# Editing an antibody Fv against Spiroplasma single-strand DNA-binding protein

The starting design was an antibody Fv seated across strands and loops of the single-strand DNA-binding protein from Spiroplasma. All structures and binding effects here came from prediction, not from laboratory tests.

Target: MNNVTIIGQIEGAPQLIYSSKDGNKKLYKFVLRVPRWSKAKENTVVNDYINVKIWNSVLGDEDDYFDQAYIAIEGRLVSFGITDSQNYGNELVANKIMQLN

Starting design: VH: QVQLVQSGAELKKPGASVKLSCKASGYDFTEHRISWVKQATGQGLEWIGEILLSVDQAYYNEKFKGRATLTADKSTSTAYMELRSLRSEDSAVYFCARSSPGVGMDIWGTGTTVTVSS VL: DIQMTQSPSSLSASVGDRVTITCKASDHIRNLLAWYQQKPGQAPRLLISGATDLHTGVPSRFSGSGTGKDYTLTISSLQPEDFATYYCQQSRQYPRTFGGGTKVEIK

Computed backbone of the complex, before any changes:
């Protein structure tokens, strides 16, 4: 089972990183900012920055997903890295995206 | 105190390049953005672009994308804007500004004057 | 690109007057709008964030309102130090865009 559900804000905007020769398949990347916040001592906010990749078939109209938009993502974690390393990077590949307002 | 210190005035010939600096102090440089804004004499404000230091990404106004490059050196808390292939219409004051999500540009440098003449 | 049409381009008013400045966006900007004040020879100063949120240190005579495409900056009682040019700026979309500015002159 590899399923992640996450809510946060877009940091920046989706950027095109791959387009097929016929232009029908486009892969975008963006960062989702997810705050960690504690009321225990002080109002200090620490953010997690989650790398997201999303195909145009899932994203739809990219103009709906703007800087600081609140969104929900359901997707899966995929790894990348050097095969001879124990230090793999991870990214979230979106299966669904929803604008929350 | 929070401040942005910009590099000094530049006099350039058409076709040259200029690289302007913007040194930040008094805040966490990497948790904010640096925006760059052009203002020609007697004109309004024109957004050039911004660099998002938390995620190492930059976004540009298409009018400048072929000629402007935004970079930063996190070790010195300094942002840079390089503008290539200078023309006379590039003569302006160039501001850097700190920006934050949901706030806008809350801290501004005093501007760097660039003059492009033959 | 989202165009910001600001009006009037200039106005003259007396100390104590209520002044309103409007910005119209070419598309909905979801209150992602800031207002700036700029005095001659100076850098701009942030007044309002998020269409309505007064920035720290800005006098309470400044207020912002609006929604959708139509936004207003109001100065409830104009003061001599309010002589300046005012700009709106949207942040809903890249590139960020400014309005053309409104020059406020004090009689």
């Amino acid at each position: 089972m590899n399923n992640v559900t996450i809510i946060g804000q877009i940091e920046g905007a989706p950027q095109l990183i791959y387009s097929s020769k016929d232009g029908n398949k486009k892969l975008y990347k963006f960062v989702l900012r997810v705050p960690r916040w504690s009321k225990a001592k002080e109002n200090t906010v620490v953010n997690d920055y989650i790398n997201v990749k999303i195909w145009n078939s899932v994203l739809g109209d990219e103009d709906d997903y703007f800087d600081q938009a609140y969104i929900a993502i359901e997707g899966r974690l995929v790894s990348f890295g050097i095969t001879d390393s124990q230090n793999y990077g991870n990214e979230l590949v979106a299966n669904k995206i929803m604008q929350l307002n | 105190q929070v401040q942005l210190v910009q590099s000094g005035a530049e006099l350039k010939k058409p076709g040259a390049s200029v690289k302007l600096s913007c040194k930040a102090s008094g805040y966490d440089f990497t948790e904010h953005r640096i925006s760059w804004v052009k203002q020609a004499t007697g004109q309004g404000l024109e957004w050039i672009g911004e660099i998002l230091l938390s995620v190492d990404q930059a976004y540009y106004n298409e009018k400048f994308k072929g000629r402007a490059t935004l970079t930063a050196d996190k070790s010195t808390s300094t942002a840079y804007m390089e503008l290539r292939s200078l023309r006379s219409e590039d003569s302006a004051v160039y501001f850097c500004a700190r920006s934050s999500p949901g706030v806008g540009m809350d801290i501004w440098g005093t501007g760097t004057t660039v003059t492009v003449s033959s | 690109d989202i165009q910001m049409t600001q009006s009037p381009s200039s106005l003259s008013a007396s100390v104590g007057d209520r002044v309103t400045i409007t910005c119209k966006a070419s598309d909905h900007i979801r209150n992602l709008l800031a207002w700036y004040q700029q005095k001659p020879g100076q850098a701009p100063r942030l007044l309002i964030s998020g269409a309505t949120d007064l920035h720290t240190g800005v006098p309470s005579r400044f207020s912002g309102s609006g929604t959708g495409k139509d936004y207003t900056l109001t100065i409830s009682s104009l003061q001599p130090e309010d002589f300046a040019t005012y700009y709106c700026q949207q942040s809903r979309q890249y590139p960020r865009t400014f309005g053309g500015g409104t020059k406020v002159e004090i009689k």

Numbering is sequential along each chain; binder residues are labelled VH or VL, and all others are the target's. VH R33 bridged the acidic loop residues E11 and D67, and VL R96 also paired with D67. CDR-H2 covered E11, V31 and Y49, while CDR-L1 lay against F66.

## VL S91L/R92K

In CDR-L3, VL S91 had no steady contact and VL R92 hydrogen-bonded to the D63 backbone. The mutant's complex was predicted to be tighter than the starting one. VL L91 stayed out of contact, while VL K92 lay against F66, perhaps covering its ring with aliphatic carbons. This mutant became the incumbent.

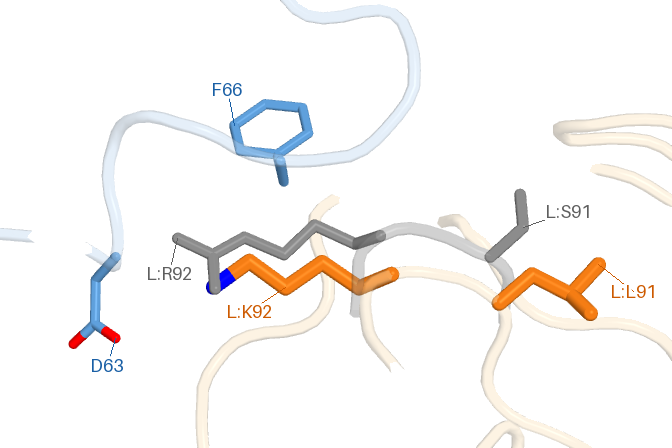
VL S91L/R92K with target D63 and F66; in close-ups, old side chains are gray, new ones orange and target residues blue. Each close-up shows one of several predicted models, with close polar atoms joined by dashes; some don't hold up in repeat predictions, and the text doesn't count them.

## VH R33P/V55F/Y59H/P101F

VH R33 (CDR-H1) held both acids, VH V55 touched E11, V31 and Y49, VH Y59 lay along G12, A13 and Q15, and VH P101 (CDR-H3) met Q68. These edits sharply reduced predicted binding. No reliable pose emerged; losing the salt bridges was one plausible cause.

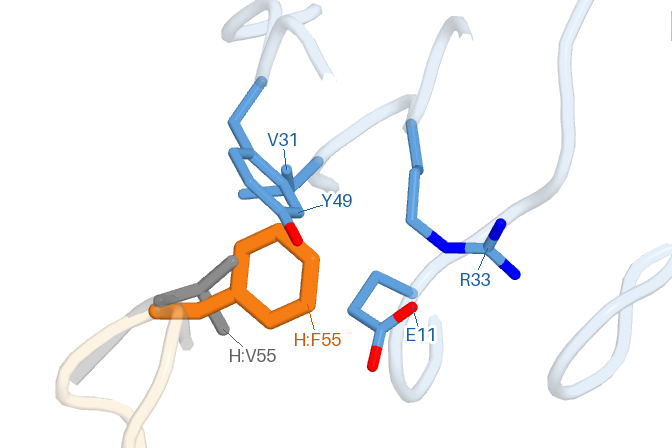
VH V55F laid onto the earlier pose, with target E11, V31, R33 and Y49.

## VH R33F/L52F/S54T/P101N

Besides VH R33 and VH P101, this changed two CDR-H2 residues: VH L52, against E11, and VH S54, against Y49. The mutant was predicted to bind far less strongly than the incumbent. Its placement was uncertain, and phenylalanine offered the acids no countercharge.

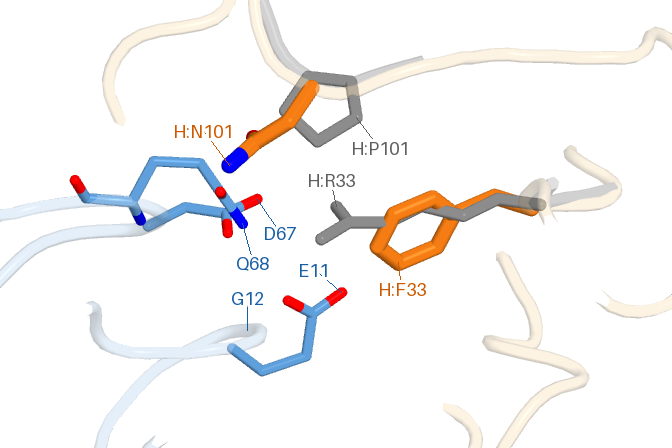
VH R33F/P101N laid onto the earlier pose, with target E11, G12, D67 and Q68.

## VH R33K/L52M, VL Y94F

VH R33 and VH L52 both met E11, and VL Y94 (CDR-L3) covered G12 and A13. The computed effect was strongly unfavorable. No dependable pose was found despite the conserved charge, so charge alone appeared insufficient.

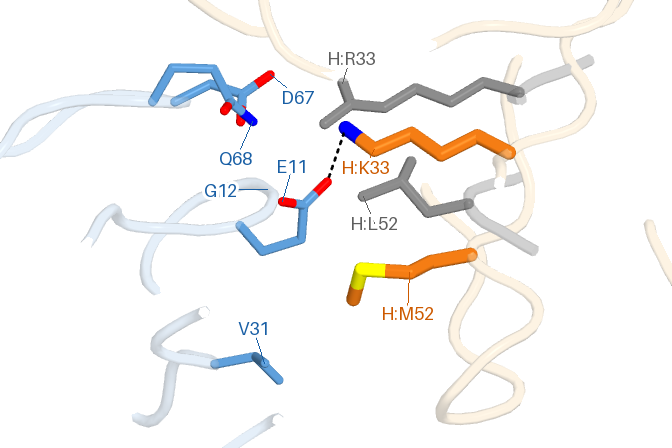
VH R33K/L52M with target E11, G12, V31, D67 and Q68.

## VH R33T/A58G

VH R33 bridged the acids, whereas VH A58 (CDR-H2) only grazed Q15. One would expect this mutant to bind much more weakly than the incumbent. The model could not settle its position. Short, neutral threonine was the likelier cause, though glycine might have loosened the loop.

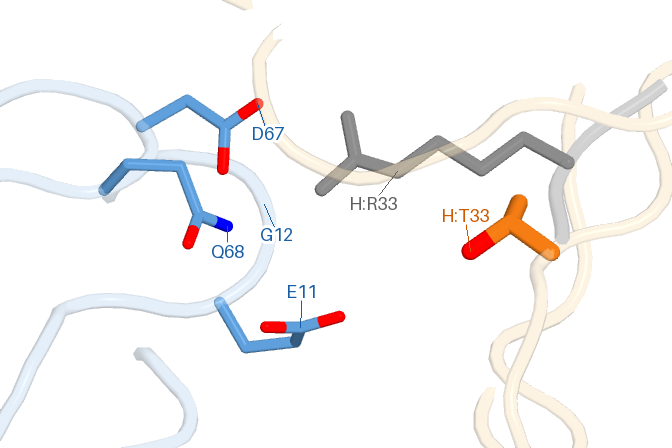
VH R33T with target E11, G12, D67 and Q68.

## VH V55K, VL R30W/K92Y

VH V55 sat against E11, V31 and Y49, while VL R30 (CDR-L1) and VL K92 flanked F66. Modeling suggested a large loss of affinity. With no trustworthy pose, charge beside hydrophobic V31 and crowding around F66 were both possible causes.

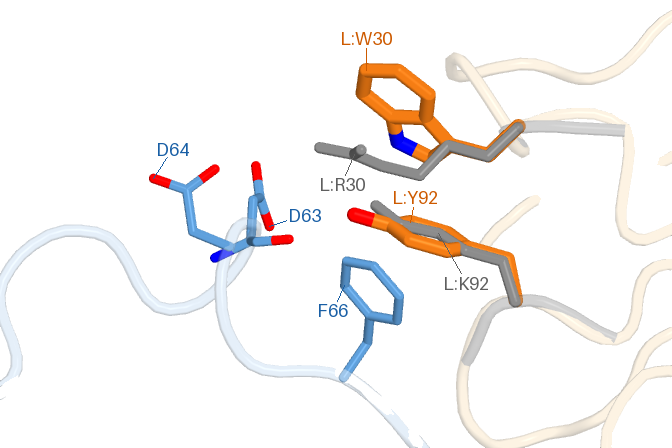
VL R30W/K92Y laid onto the earlier pose, with target D63, D64 and F66.

## VH S54P/V55I/M105A, VL T52S

VH S54 and VH V55 shared Y49; VH M105 (CDR-H3) and VL T52 (CDR-L2) had no steady contacts. The predicted complex was about as tight as the incumbent's. Proline and isoleucine kept the old partners, suggesting room for compact nonpolar groups, and VL L32 touched F66. The incumbent stayed.

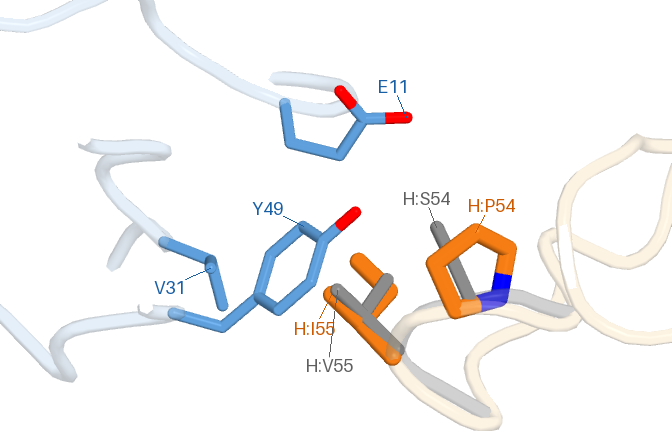
VH S54P/V55I with target E11, V31 and Y49.

## VH H32Y/I34M/S54P/V55I

The same CDR-H2 pair came with edits to VH H32 and VH I34, CDR-H1 residues without steady contacts. Predicted binding was essentially unaltered. The pair again kept its partners and the other two gained none, which probably explained the tie. The incumbent stayed.

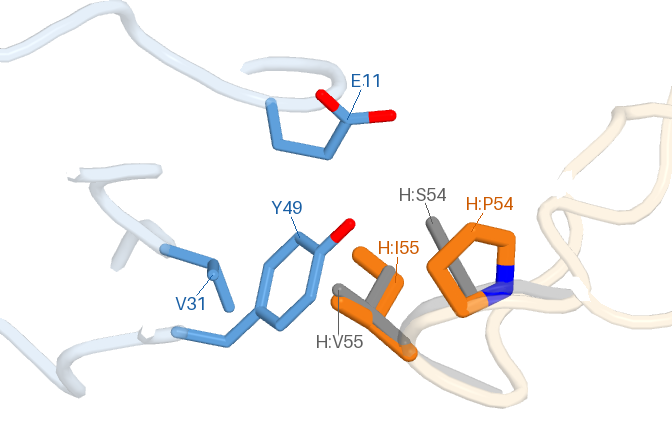
VH S54P/V55I with target E11, V31 and Y49.

## VH L52N/P101A, VL R30F/K92L

VH L52 touched E11, VH P101 touched Q68, and both VL residues touched F66. The mutant was computed to bind far less strongly than the incumbent. It had no reliable placement; removing two positive charges near acidic D63 and D64 may have contributed.

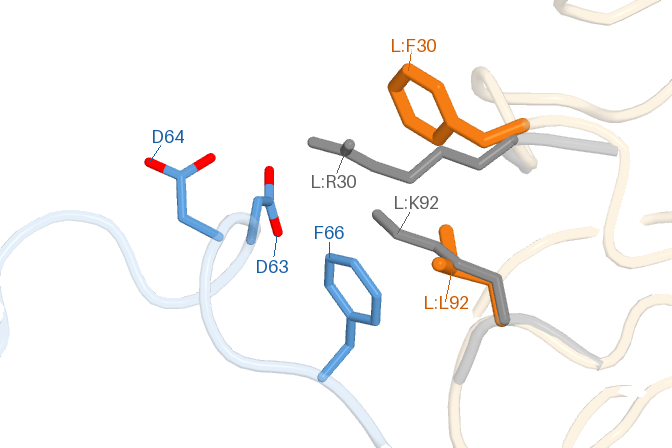
VL R30F/K92L laid onto the earlier pose, with target D63, D64 and F66.

## VH S54P/V55I, VL L32Y/R96K

The CDR-H2 pair over Y49 was combined with edits to VL L32 (CDR-L1), which now lacked steady contacts, and VL R96 (CDR-L3), which paired with D67. The predicted effect was favorable. VL Y32 lay against F66 and hydrogen-bonded to N101 and the Q68 backbone. VL K96 kept the salt bridge and nestled against D67, while VL R30 gained a hydrogen bond to Q99 and VL Y94 one to D67. Since the VH pair had appeared in two ties, the VL edits probably drove the gain. All four were carried forward.

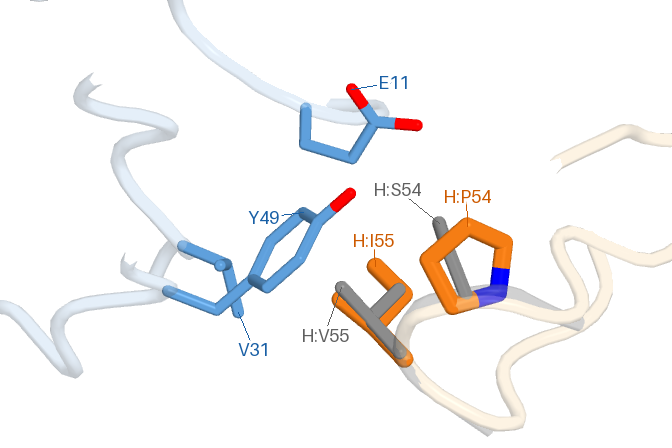
VH S54P/V55I with target E11, V31 and Y49.

## VH L52R, VL R30P/Y32W

VH L52 touched E11, while VL R30 and VL Y32 shared F66 and hydrogen-bonded around Q68, Q99 and N101. This mutant would be expected to bind far more weakly than the incumbent. Its pose was unresolved, plausibly because proline and tryptophan could not reproduce those bonds.

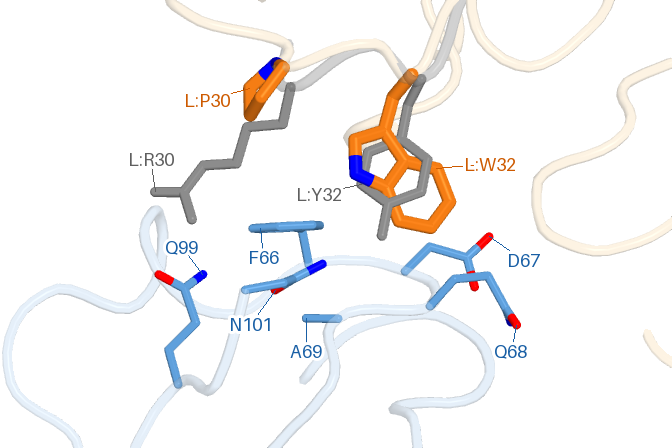
VL R30P/Y32W laid onto the earlier pose, with target F66, D67, Q68, A69, Q99 and N101.

## VH L52Q/M105A, VL T52S/K96R

VH L52 met E11 and VL K96 met D67; the other two had no steady partners. Modeling indicated that much affinity was lost. VH Q52 only brushed E11 and G12, VL R96 kept the salt bridge without the close packing, and CDR-L1 lost its bonds to Q99 and N101. Looser packing at both acids may have shifted the Fv.

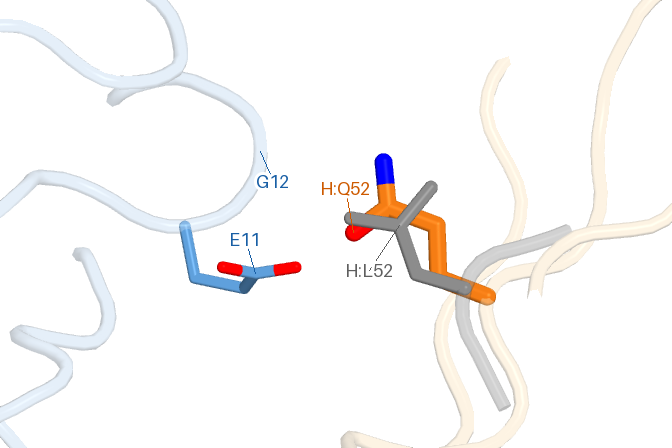
VH L52Q with target E11 and G12.

## VH L52I/A58T/S99Y

VH L52 lay against E11, while VH A58 and VH S99 (CDR-H3) had no steady contacts. The complex was predicted to be tighter than the incumbent's. VH I52 kept E11, VH T58 made no steady contact, and VH Y99 skimmed D67 and Q68. VH E31 gained a hydrogen bond to Y49, and VL Y32 replaced VH P101 against Q68, suggesting a subtly better seating. This became the incumbent.

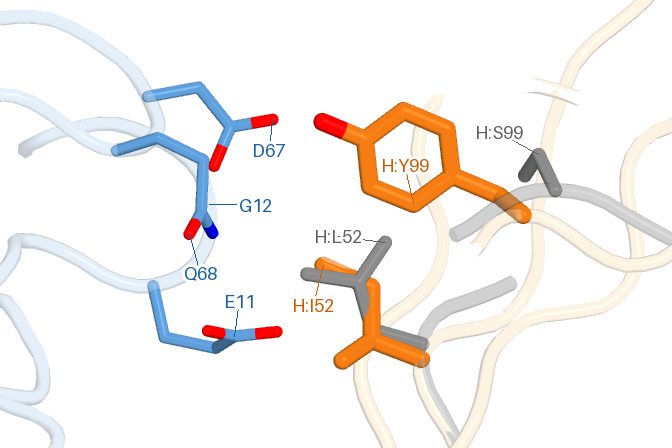
VH L52I/S99Y with target E11, G12, D67 and Q68.

## VH I55L, VL Y32K

VH I55 covered E11, V31 and Y49, and VL Y32 engaged F66, Q68 and N101. These edits greatly reduced predicted binding. VH L55 kept its partners, but VL K32 retained only F66, pointing to the lost tyrosine as the likelier cause. VL D27 also came close to like-charged D63.

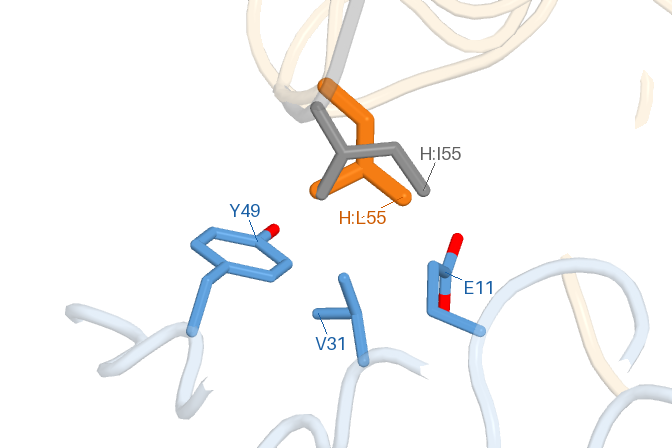
VH I55L with target E11, V31 and Y49.

## VH R33N/G102K

VH R33 held both acids, and VH G102 (CDR-H3) grazed Q68. The mutant was modelled as binding far less strongly than the incumbent. The pose changed: VH N33 had no steady partner, while VH K102 formed a salt bridge with D64 and a backbone hydrogen bond with N101. These apparently could not replace the original anchor.

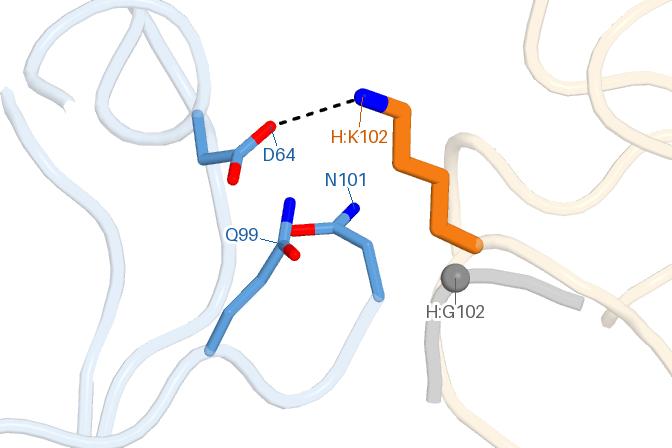
VH G102K with target D64, Q99 and N101, the old binder laid onto the new pose.

## VH R33K/I52S, VL Y94H

VH R33 bridged the acids, VH I52 touched E11, and VL Y94 covered G12, A13 and D67, hydrogen-bonding to the last. The computed effect was unfavorable. VH K33 kept both salt bridges and VH S52 hydrogen-bonded to E11, but VL H94 made only glancing contacts and VH I55 lost Y49. Reduced packing probably outweighed the new bond.

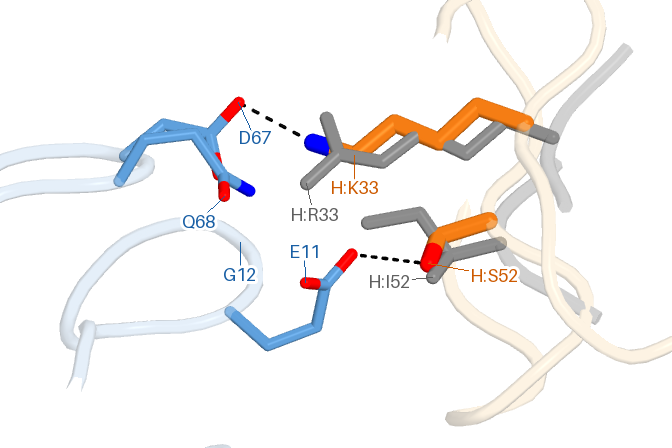
VH R33K/I52S with target E11, G12, D67 and Q68.

## VH Y99L, VL K96Q

VH Y99 skimmed D67 and Q68, and VL K96 paired with D67. One would expect weaker binding than the incumbent's. Neither replacement made steady contact, and the lost salt bridge was the likelier cause.

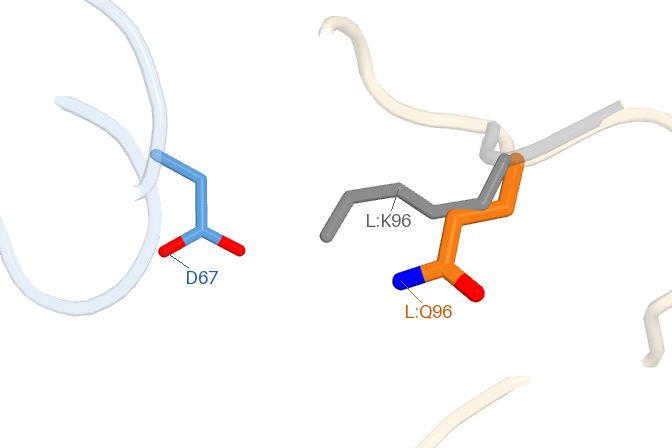
VL K96Q with target D67.

## The final design

The best design carried VH L52I/S54P/V55I/A58T/S99Y and VL L32Y/S91L/R92K/R96K. It was predicted to bind far better than the start, with a confidently modelled interface.

Final design: VH: QVQLVQSGAELKKPGASVKLSCKASGYDFTEHRISWVKQATGQGLEWIGEIILPIDQTYYNEKFKGRATLTADKSTSTAYMELRSLRSEDSAVYFCARYSPGVGMDIWGTGTTVTVSS VL: DIQMTQSPSSLSASVGDRVTITCKASDHIRNYLAWYQQKPGQAPRLLISGATDLHTGVPSRFSGSGTGKDYTLTISSLQPEDFATYYCQQLKQYPKTFGGGTKVEIK

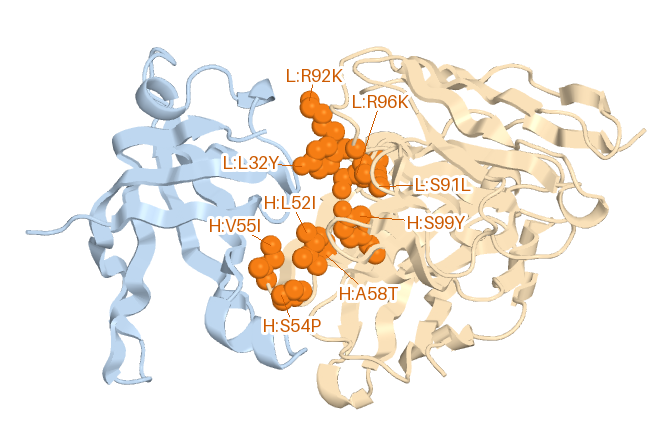
The final complex, with the target pale blue, the binder pale orange and side chains that differ from the start as orange spheres.

## What this target wants

Edits always came in groups, so preferences at single positions were inferred. The predictions favored positive charge at E11 and D67, from arginine at VH 33 and lysine at VL 96. Every mutant replacing VH R33 fared worse, even one in which lysine kept its bridges.

They also favored compact nonpolar residues over E11, V31 and Y49: isoleucine or leucine at VH 52, and isoleucine or valine at VH 55, with proline tolerated at VH 54. Tyrosines at VH 59 and VL 94 covered G12 and A13. Around F66, the preferred set was VL R30, VL Y32 and VL K92, combining packing with hydrogen bonds to Q68, Q99 and N101 and a VL R30 salt bridge to D64.

The predictions argued against neutralizing either anchor, placing polar or bulky groups at VH 52, swapping the basic residues beside F66 for hydrophobic ones, and giving up VL Y32 or VL Y94.